User: What is the target, and where is the site?

Expert: It is a glutaredoxin domain-containing protein from Verrucomicrobiota, possibly just one domain of it. The site spans helices, loops and a short stretch of strand.

User: The target sequence is: MHRNTPTLYIQSGSHACREAMAFFAQHGVSLDVRKVDDSPQNLQRLLEVTEQTETPTFVYKDCIITDFTIEEFLDEIQTYPDILRDLGLSLEALED

The starting 63-residue minibinder is: SFTMLERVMIAHVLSKKPEFAGLSDAEILAIYLRRAREREAAAEEDRRLHRLGLIPPGAARRR

Predicted structure:
């Protein structure tokens, strides 16, 4: 089984996290979702990678996007065309 | 505000970084909280400017 799956760090009660989860589910993006509020290990890893505790945080290959709205995510991910393709996201479907 | 778990983990992980060498847990947390407030204020301002059409989304994320 291939293990190079994007990781999304989230926390309970976050509107931004709910919107991020909904977006990725709507577009069929498979994620390794990690809740930081119920796991010291997930929180420790988030801090090790980002030195922050902000959520939602997306991590995949060399791409780390913290504390994002979906608009911010889309703006930044366009500078990673390889990752955009790996996610199976269509620029046409993402246009406002 | 941070939970006890968050405070403990922040101090634990950051204390291993050279930047924080020799600092107490309280000193590390104070620096972390100041930086977090600064990041949050910058993000709120950028989102405000974006809503007004003055900058693209996420412009403040670039360093």
């Amino acid at each position: 089984m291939h293990r190079n799956t994007p990781t999304l760090y989230i926390q309970s009660g976050s509107h931004a996290c709910r919107e991020a989860m909904a977006f990725f589910a709507q577009h069929g993006v498979s994620l390794d979702v990690r809740k930081v509020d119920d796991s010291p290990q997930n929180l420790q890893r988030l801090l090790e990678v980002t030195e922050q505790t902000e959520t939602p945080t997306f991590v995949y290959k060399d791409c780390i996007i913290t504390d994002f709205t979906i608009e911010e995510f889309l703006d930044e991910i366009q500078t990673y065309p390889d990752i955009l393709r790996d996610l199976g996201l269509s620029l046409e479907a993402l246009e406002d | 505000s941070f939970t006890m778990l968050e405070r403990v983990m922040i101090a634990h992980v950051l204390s291993k970084k050279p930047e924080f060498a020799g600092l107490s847990d309280a000193e590390i947390l104070a620096i972390y909280l100041r930086r977090a407030r600064e990041r949050e204020a910058a993000a709120e301002e950028d989102r405000r400017l974006h809503r007004l059409g003055l900058i693209p989304p996420g412009a403040a994320r670039r360093r």

How should I read the results?

Expert: All structures and outcomes here are computed predictions, plausible but untested by experiment. Each design changes the parent, meaning the best binder so far.

User: Binder Leu14, in helix 1, packs against target Glu51. Is L14I affinity-enhancing, affinity-reducing or neutral?

Expert: Strongly affinity-reducing, by prediction. No reliable pose emerges. Isoleucine branches close to the backbone, which may suit this helix poorly.

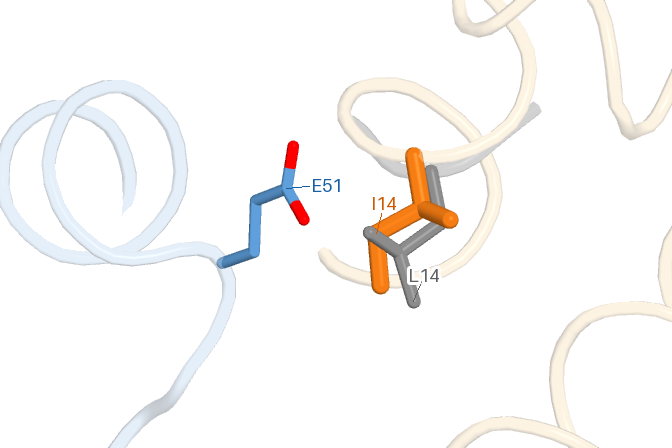
L14I beside target Glu51, with the old side chain gray, the new one orange and target residues blue. In every panel, a dashed line is a polar contact in that particular model; a bond that most other predictions lack is treated as absent in the text.

User: Binder Gly58, in the tail loop, grazes target Glu72. How does G58D affect the favourability of binding?

Expert: It is predicted to fall sharply, leaving no trustworthy pose. Aspartate may be repelled by this acidic patch, or the loop may need glycine's flexibility.

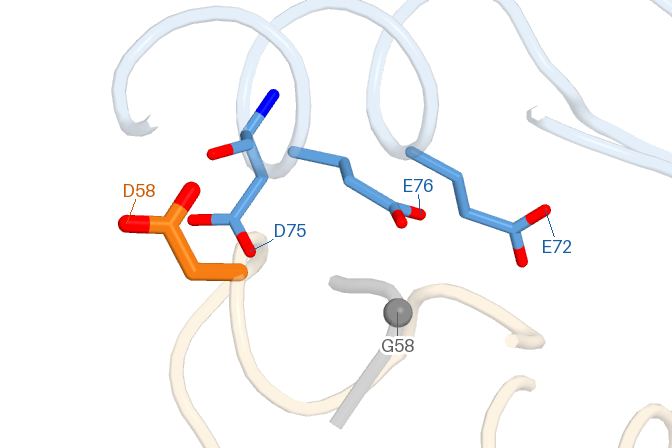
G58D overlaid on the parent's pose, with target Glu72, Asp75 and Glu76.

User: Binder Met9, in helix 1, lies against target Pro40, Leu43, Gln44 and Leu47. Does M9T help, hurt or do neither?

Expert: It helps in the model and becomes the parent. Threonine touches only target Leu43 and Gln44, while binder Tyr32 shifts its packing from target Gln52 to Thr53. A shorter side chain may let the binder settle better.

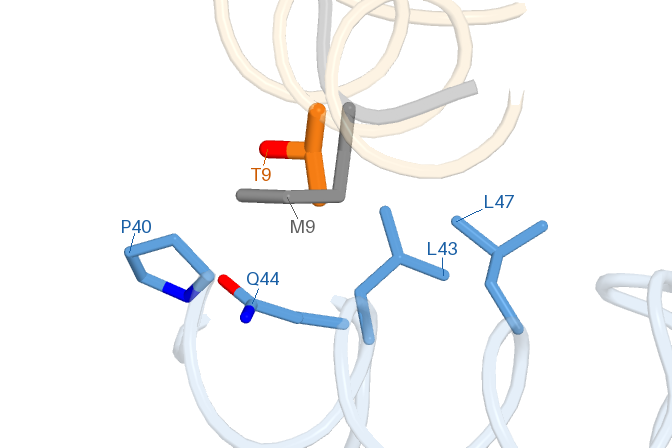
M9T with target Pro40, Leu43, Gln44 and Leu47.

User: In binder helix 2, Glu40 has no lasting contact and Ala43 brushes target Asp67. Is binding lower or higher after E40H/A43L?

Expert: Higher, as modelled, so both changes carry forward. Histidine packs and hydrogen-bonds with target Glu54, and leucine rests on target Asp67. Shedding a negative charge and adding packing could each contribute, but their effects cannot be separated.

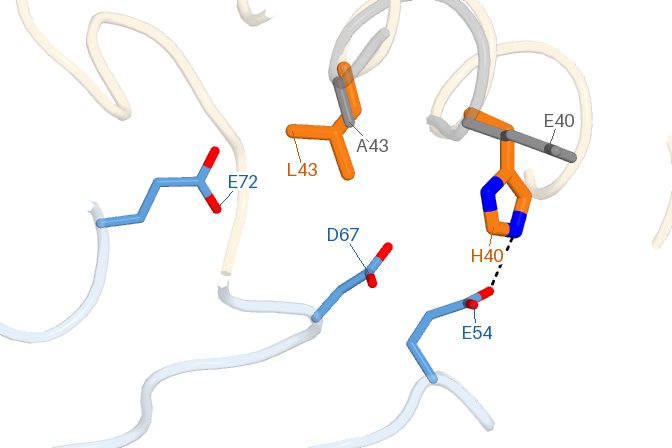
E40H/A43L with target Glu54, Asp67 and Glu72.

User: Binder Leu5, in helix 1, touches target Pro40. How does L5F rate as a modification?

Expert: Harmful, the prediction suggests. The ring reaches target Ser39 and Leu43 as well as Pro40, but its bulk may fit awkwardly.

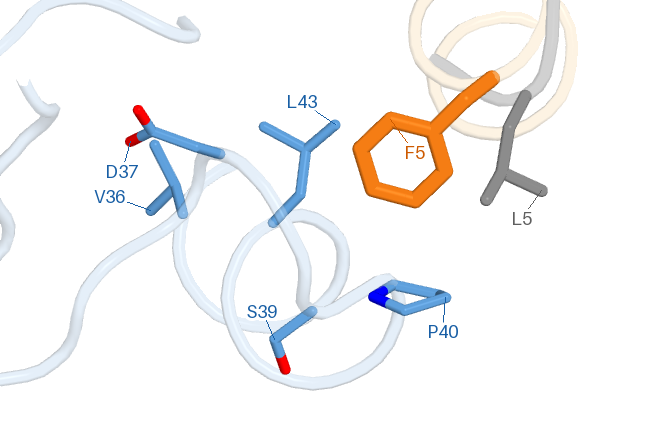
L5F with target Val36, Asp37, Ser39, Pro40 and Leu43.

User: Binder Lys17, in the loop after helix 1, packs and forms a salt bridge with target Glu51. How would you classify K17S?

Expert: Affinity-reducing, in the model. Serine holds no contact, the pose shifts, and binder Arg39 and His40 let go of target Glu54. The lysine probably steadies this pose.

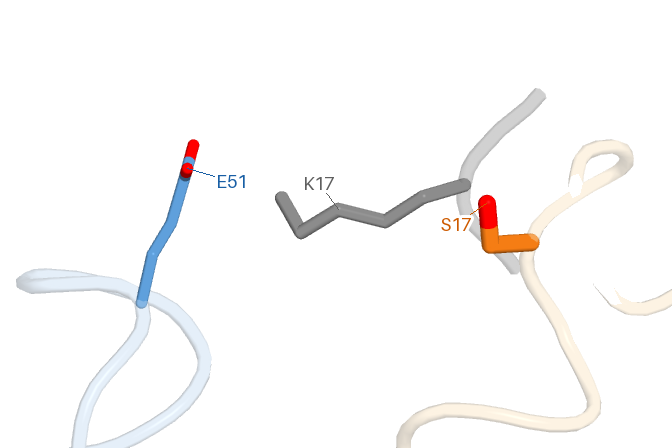
K17S beside target Glu51.

User: Binder Thr9 touches target Leu43 and Gln44. What does reverting it, T9M, do to the favourability of binding?

Expert: It is predicted to stay about level, and the parent keeps threonine. Methionine regains target Pro40 and Leu47 to no clear benefit, so threonine's advantage seems to depend on its surroundings.

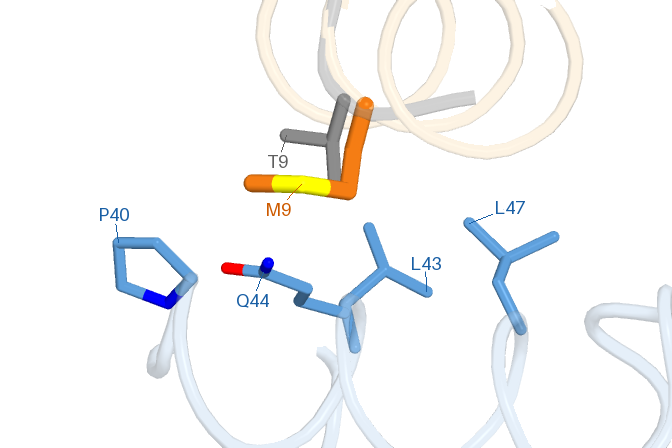
T9M with target Pro40, Leu43, Gln44 and Leu47.

User: Binder Pro57, in the tail, sits against target Glu71, Glu72 and Asp75. Does P57R help, hurt or do neither?

Expert: Neither, by prediction, so proline stays. Arginine packs against both glutamates without forming a salt bridge, and binder His50 loses its hydrogen bond to target Glu71. Merely placing a positive charge nearby seems insufficient.

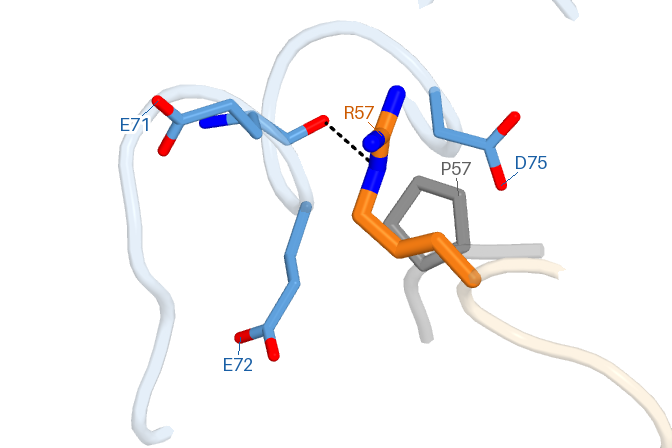
P57R with target Glu71, Glu72 and Asp75.

User: Binder Arg39, in helix 2, packs against target Gln52 and forms a salt bridge with Glu54. Is binding lower or higher after R39S?

Expert: Lower, as computed. Serine makes no stable contact, the pose moves, and binder His40 also leaves target Glu54. Arginine's reach and charge likely anchor this region.

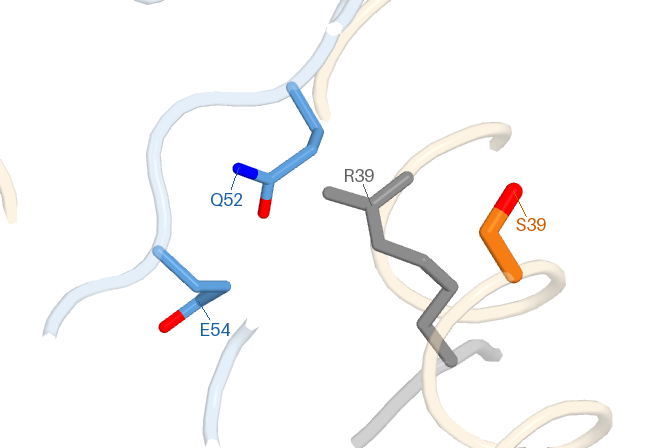
R39S with target Gln52 and Glu54.

User: How does R39T rate, replacing that same link to target Gln52 and Glu54?

Expert: Very harmful in the model, with no dependable pose. Threonine is also short and uncharged, and its branching may additionally unsettle the helix.

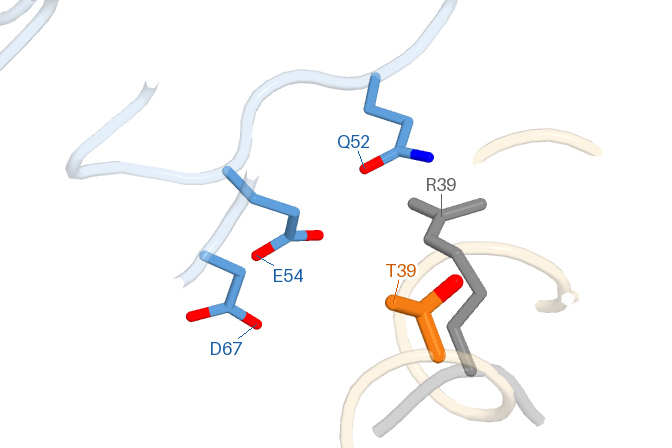
R39T overlaid on the parent's pose, with target Gln52, Glu54 and Asp67.

User: Binder Ile10, in helix 1, packs against target Leu47 and Thr53, while the binder's terminal Arg63 has no regular contact. How would you classify I10T/R63K?

Expert: Affinity-reducing, by prediction. Threonine keeps only target Leu47, lysine stays unengaged, and the pose shifts, breaking binder Arg39's salt bridge. Lost hydrophobic packing is the likelier cause, though neither change is tested alone.

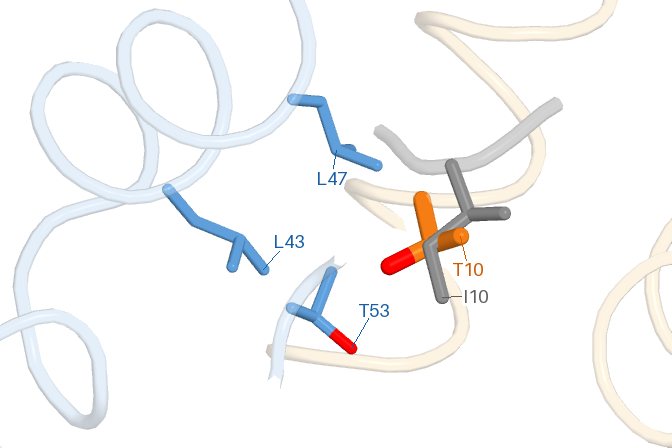
I10T with target Leu43, Leu47 and Thr53.

User: Binder His40 packs and hydrogen-bonds with target Glu54, and the tail's Arg62 has no persistent partner. How does H40Y/R62K affect the favourability of binding?

Expert: It goes down in the model. Neither new residue holds a contact, and binder Arg39 loses target Gln52 and Glu54. Tyrosine may be too large here, but the lysine could share responsibility.

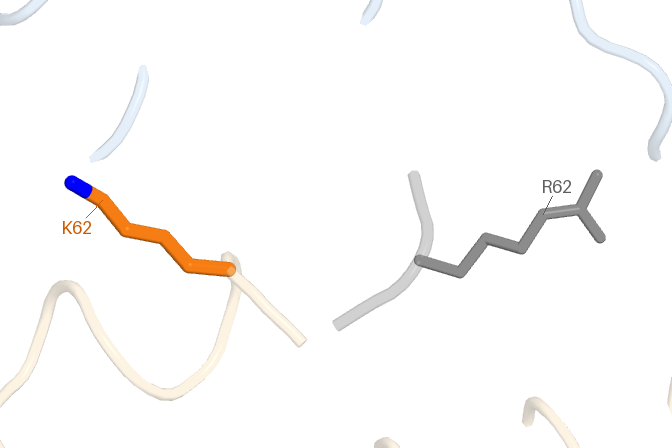
R62K with the parent overlaid on the new pose and no target residue close enough to draw.

User: Binder Lys17 pairs with target Glu51, and binder His50, in helix 2, packs and hydrogen-bonds with target Glu71. Does K17E/H50F help, hurt or do neither?

Expert: Its predicted effect is neutral, and the parent stands. The binder takes a different pose, with the new glutamate unengaged and phenylalanine against target Asp75. That rearrangement may explain why losing the lysine is tolerated here.

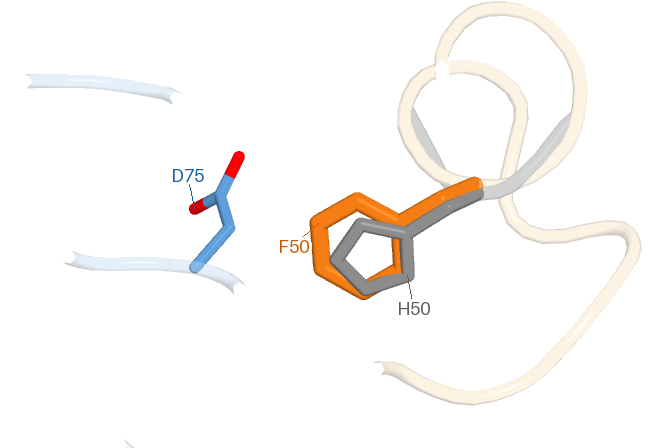
H50F beside target Asp75, with the parent overlaid on the new pose.

User: Binder Val13, in helix 1, contacts target Gln44, Leu47 and Glu48, and binder Pro57 contacts target Glu71, Glu72 and Asp75. Is binding lower or higher after V13P/P57H?

Expert: Far lower, by prediction, and no credible pose remains. Proline probably disrupts helix 1, although the histidine's part is unknown.

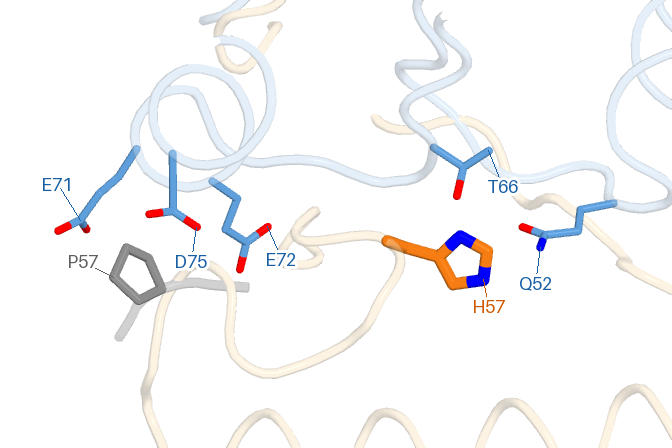
P57H overlaid on the parent's pose, with target Gln52, Thr66, Glu71, Glu72 and Asp75.

User: Binder Ala36, in helix 2, only just reaches target Glu54. How does A36K rate as a modification?

Expert: Beneficial, the model suggests, and this design becomes the parent. Lysine forms a salt bridge with target Glu54, joining binder Arg39 and His40 there. Its length and charge likely suit that acid.

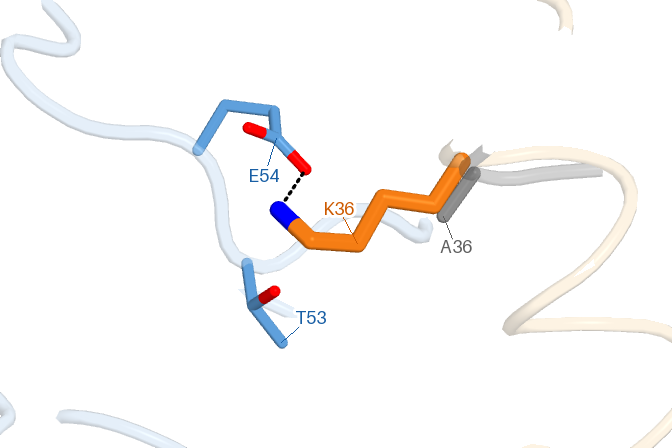
A36K with target Thr53 and Glu54.

User: In this parent, binder Thr9 still touches target Leu43 and Gln44. How would you classify T9M now?

Expert: Affinity-reducing, as computed. Methionine again adds target Pro40 and Leu47, but binder Phe2 and Tyr32 stop packing against target Thr53. Its length may disturb the fit nearby.

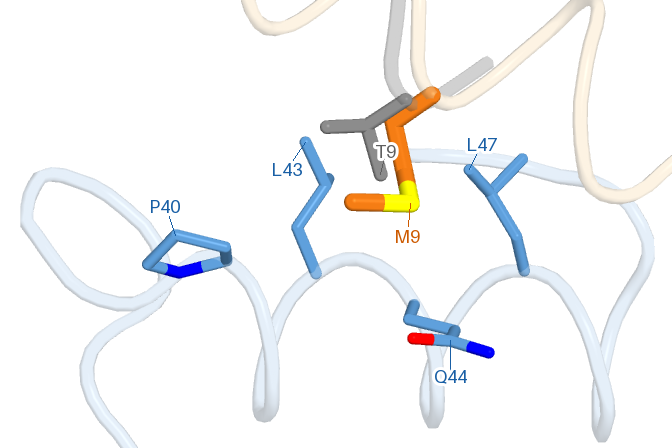
T9M with target Pro40, Leu43, Gln44 and Leu47.

User: Binder Leu5 still rests on target Pro40. How does L5F affect the favourability of binding in this parent?

Expert: It is predicted to drop. The ring adds target Leu43, while binder Phe2 loses target Thr53. Extra bulk again seems a poor fit.

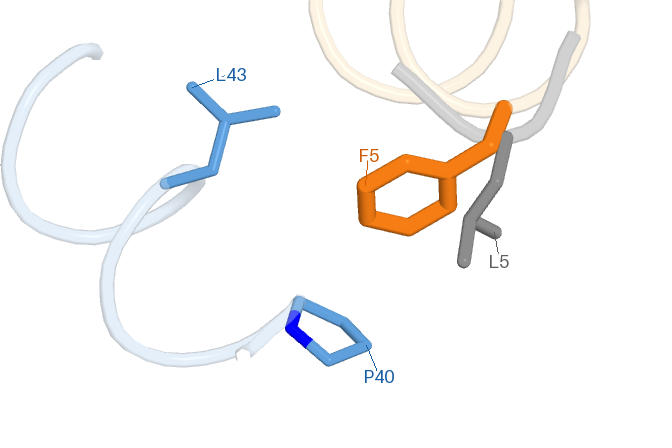
L5F with target Pro40 and Leu43.

User: Which design is best overall?

Expert: The one carrying M9T/A36K/E40H/A43L, which has a confidently modelled interface and is predicted to bind far better than the start.

Its sequence is: SFTMLERVTIAHVLSKKPEFAGLSDAEILAIYLRRKRERHAALEEDRRLHRLGLIPPGAARRR

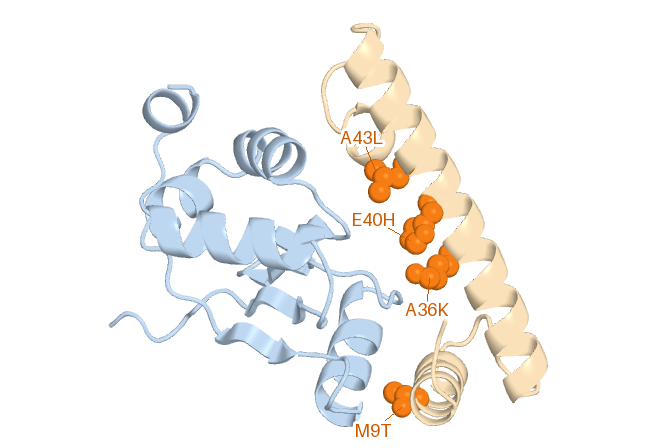
The final complex, with the target pale blue, the binder pale orange and side chains that differ from the start as orange spheres.

User: What does this target want from a binder?

Expert: The predictions favor long, positive side chains that reach its acids: binder Lys36 and Arg39 at target Glu54, supported by His40, and, in this pose, binder Lys17 at target Glu51. Binder Arg47 and Arg61 also pair with target Glu72, and binder Tyr32 hydrogen-bonds to target Thr53, though none of those three is varied.

Against target Pro40, Leu43, Gln44 and Leu47, they favor modestly sized residues on helix 1: binder Leu5, Thr9, Ile10 and Val13. The binder's Leu14 and Gly58 are best kept, and its Leu43 supplies packing against target Asp67.

They disfavor extra bulk at binder positions 5 and, in the best design, 9, along with short, neutral residues at 39, aspartate at 58 and probably proline within helix 1.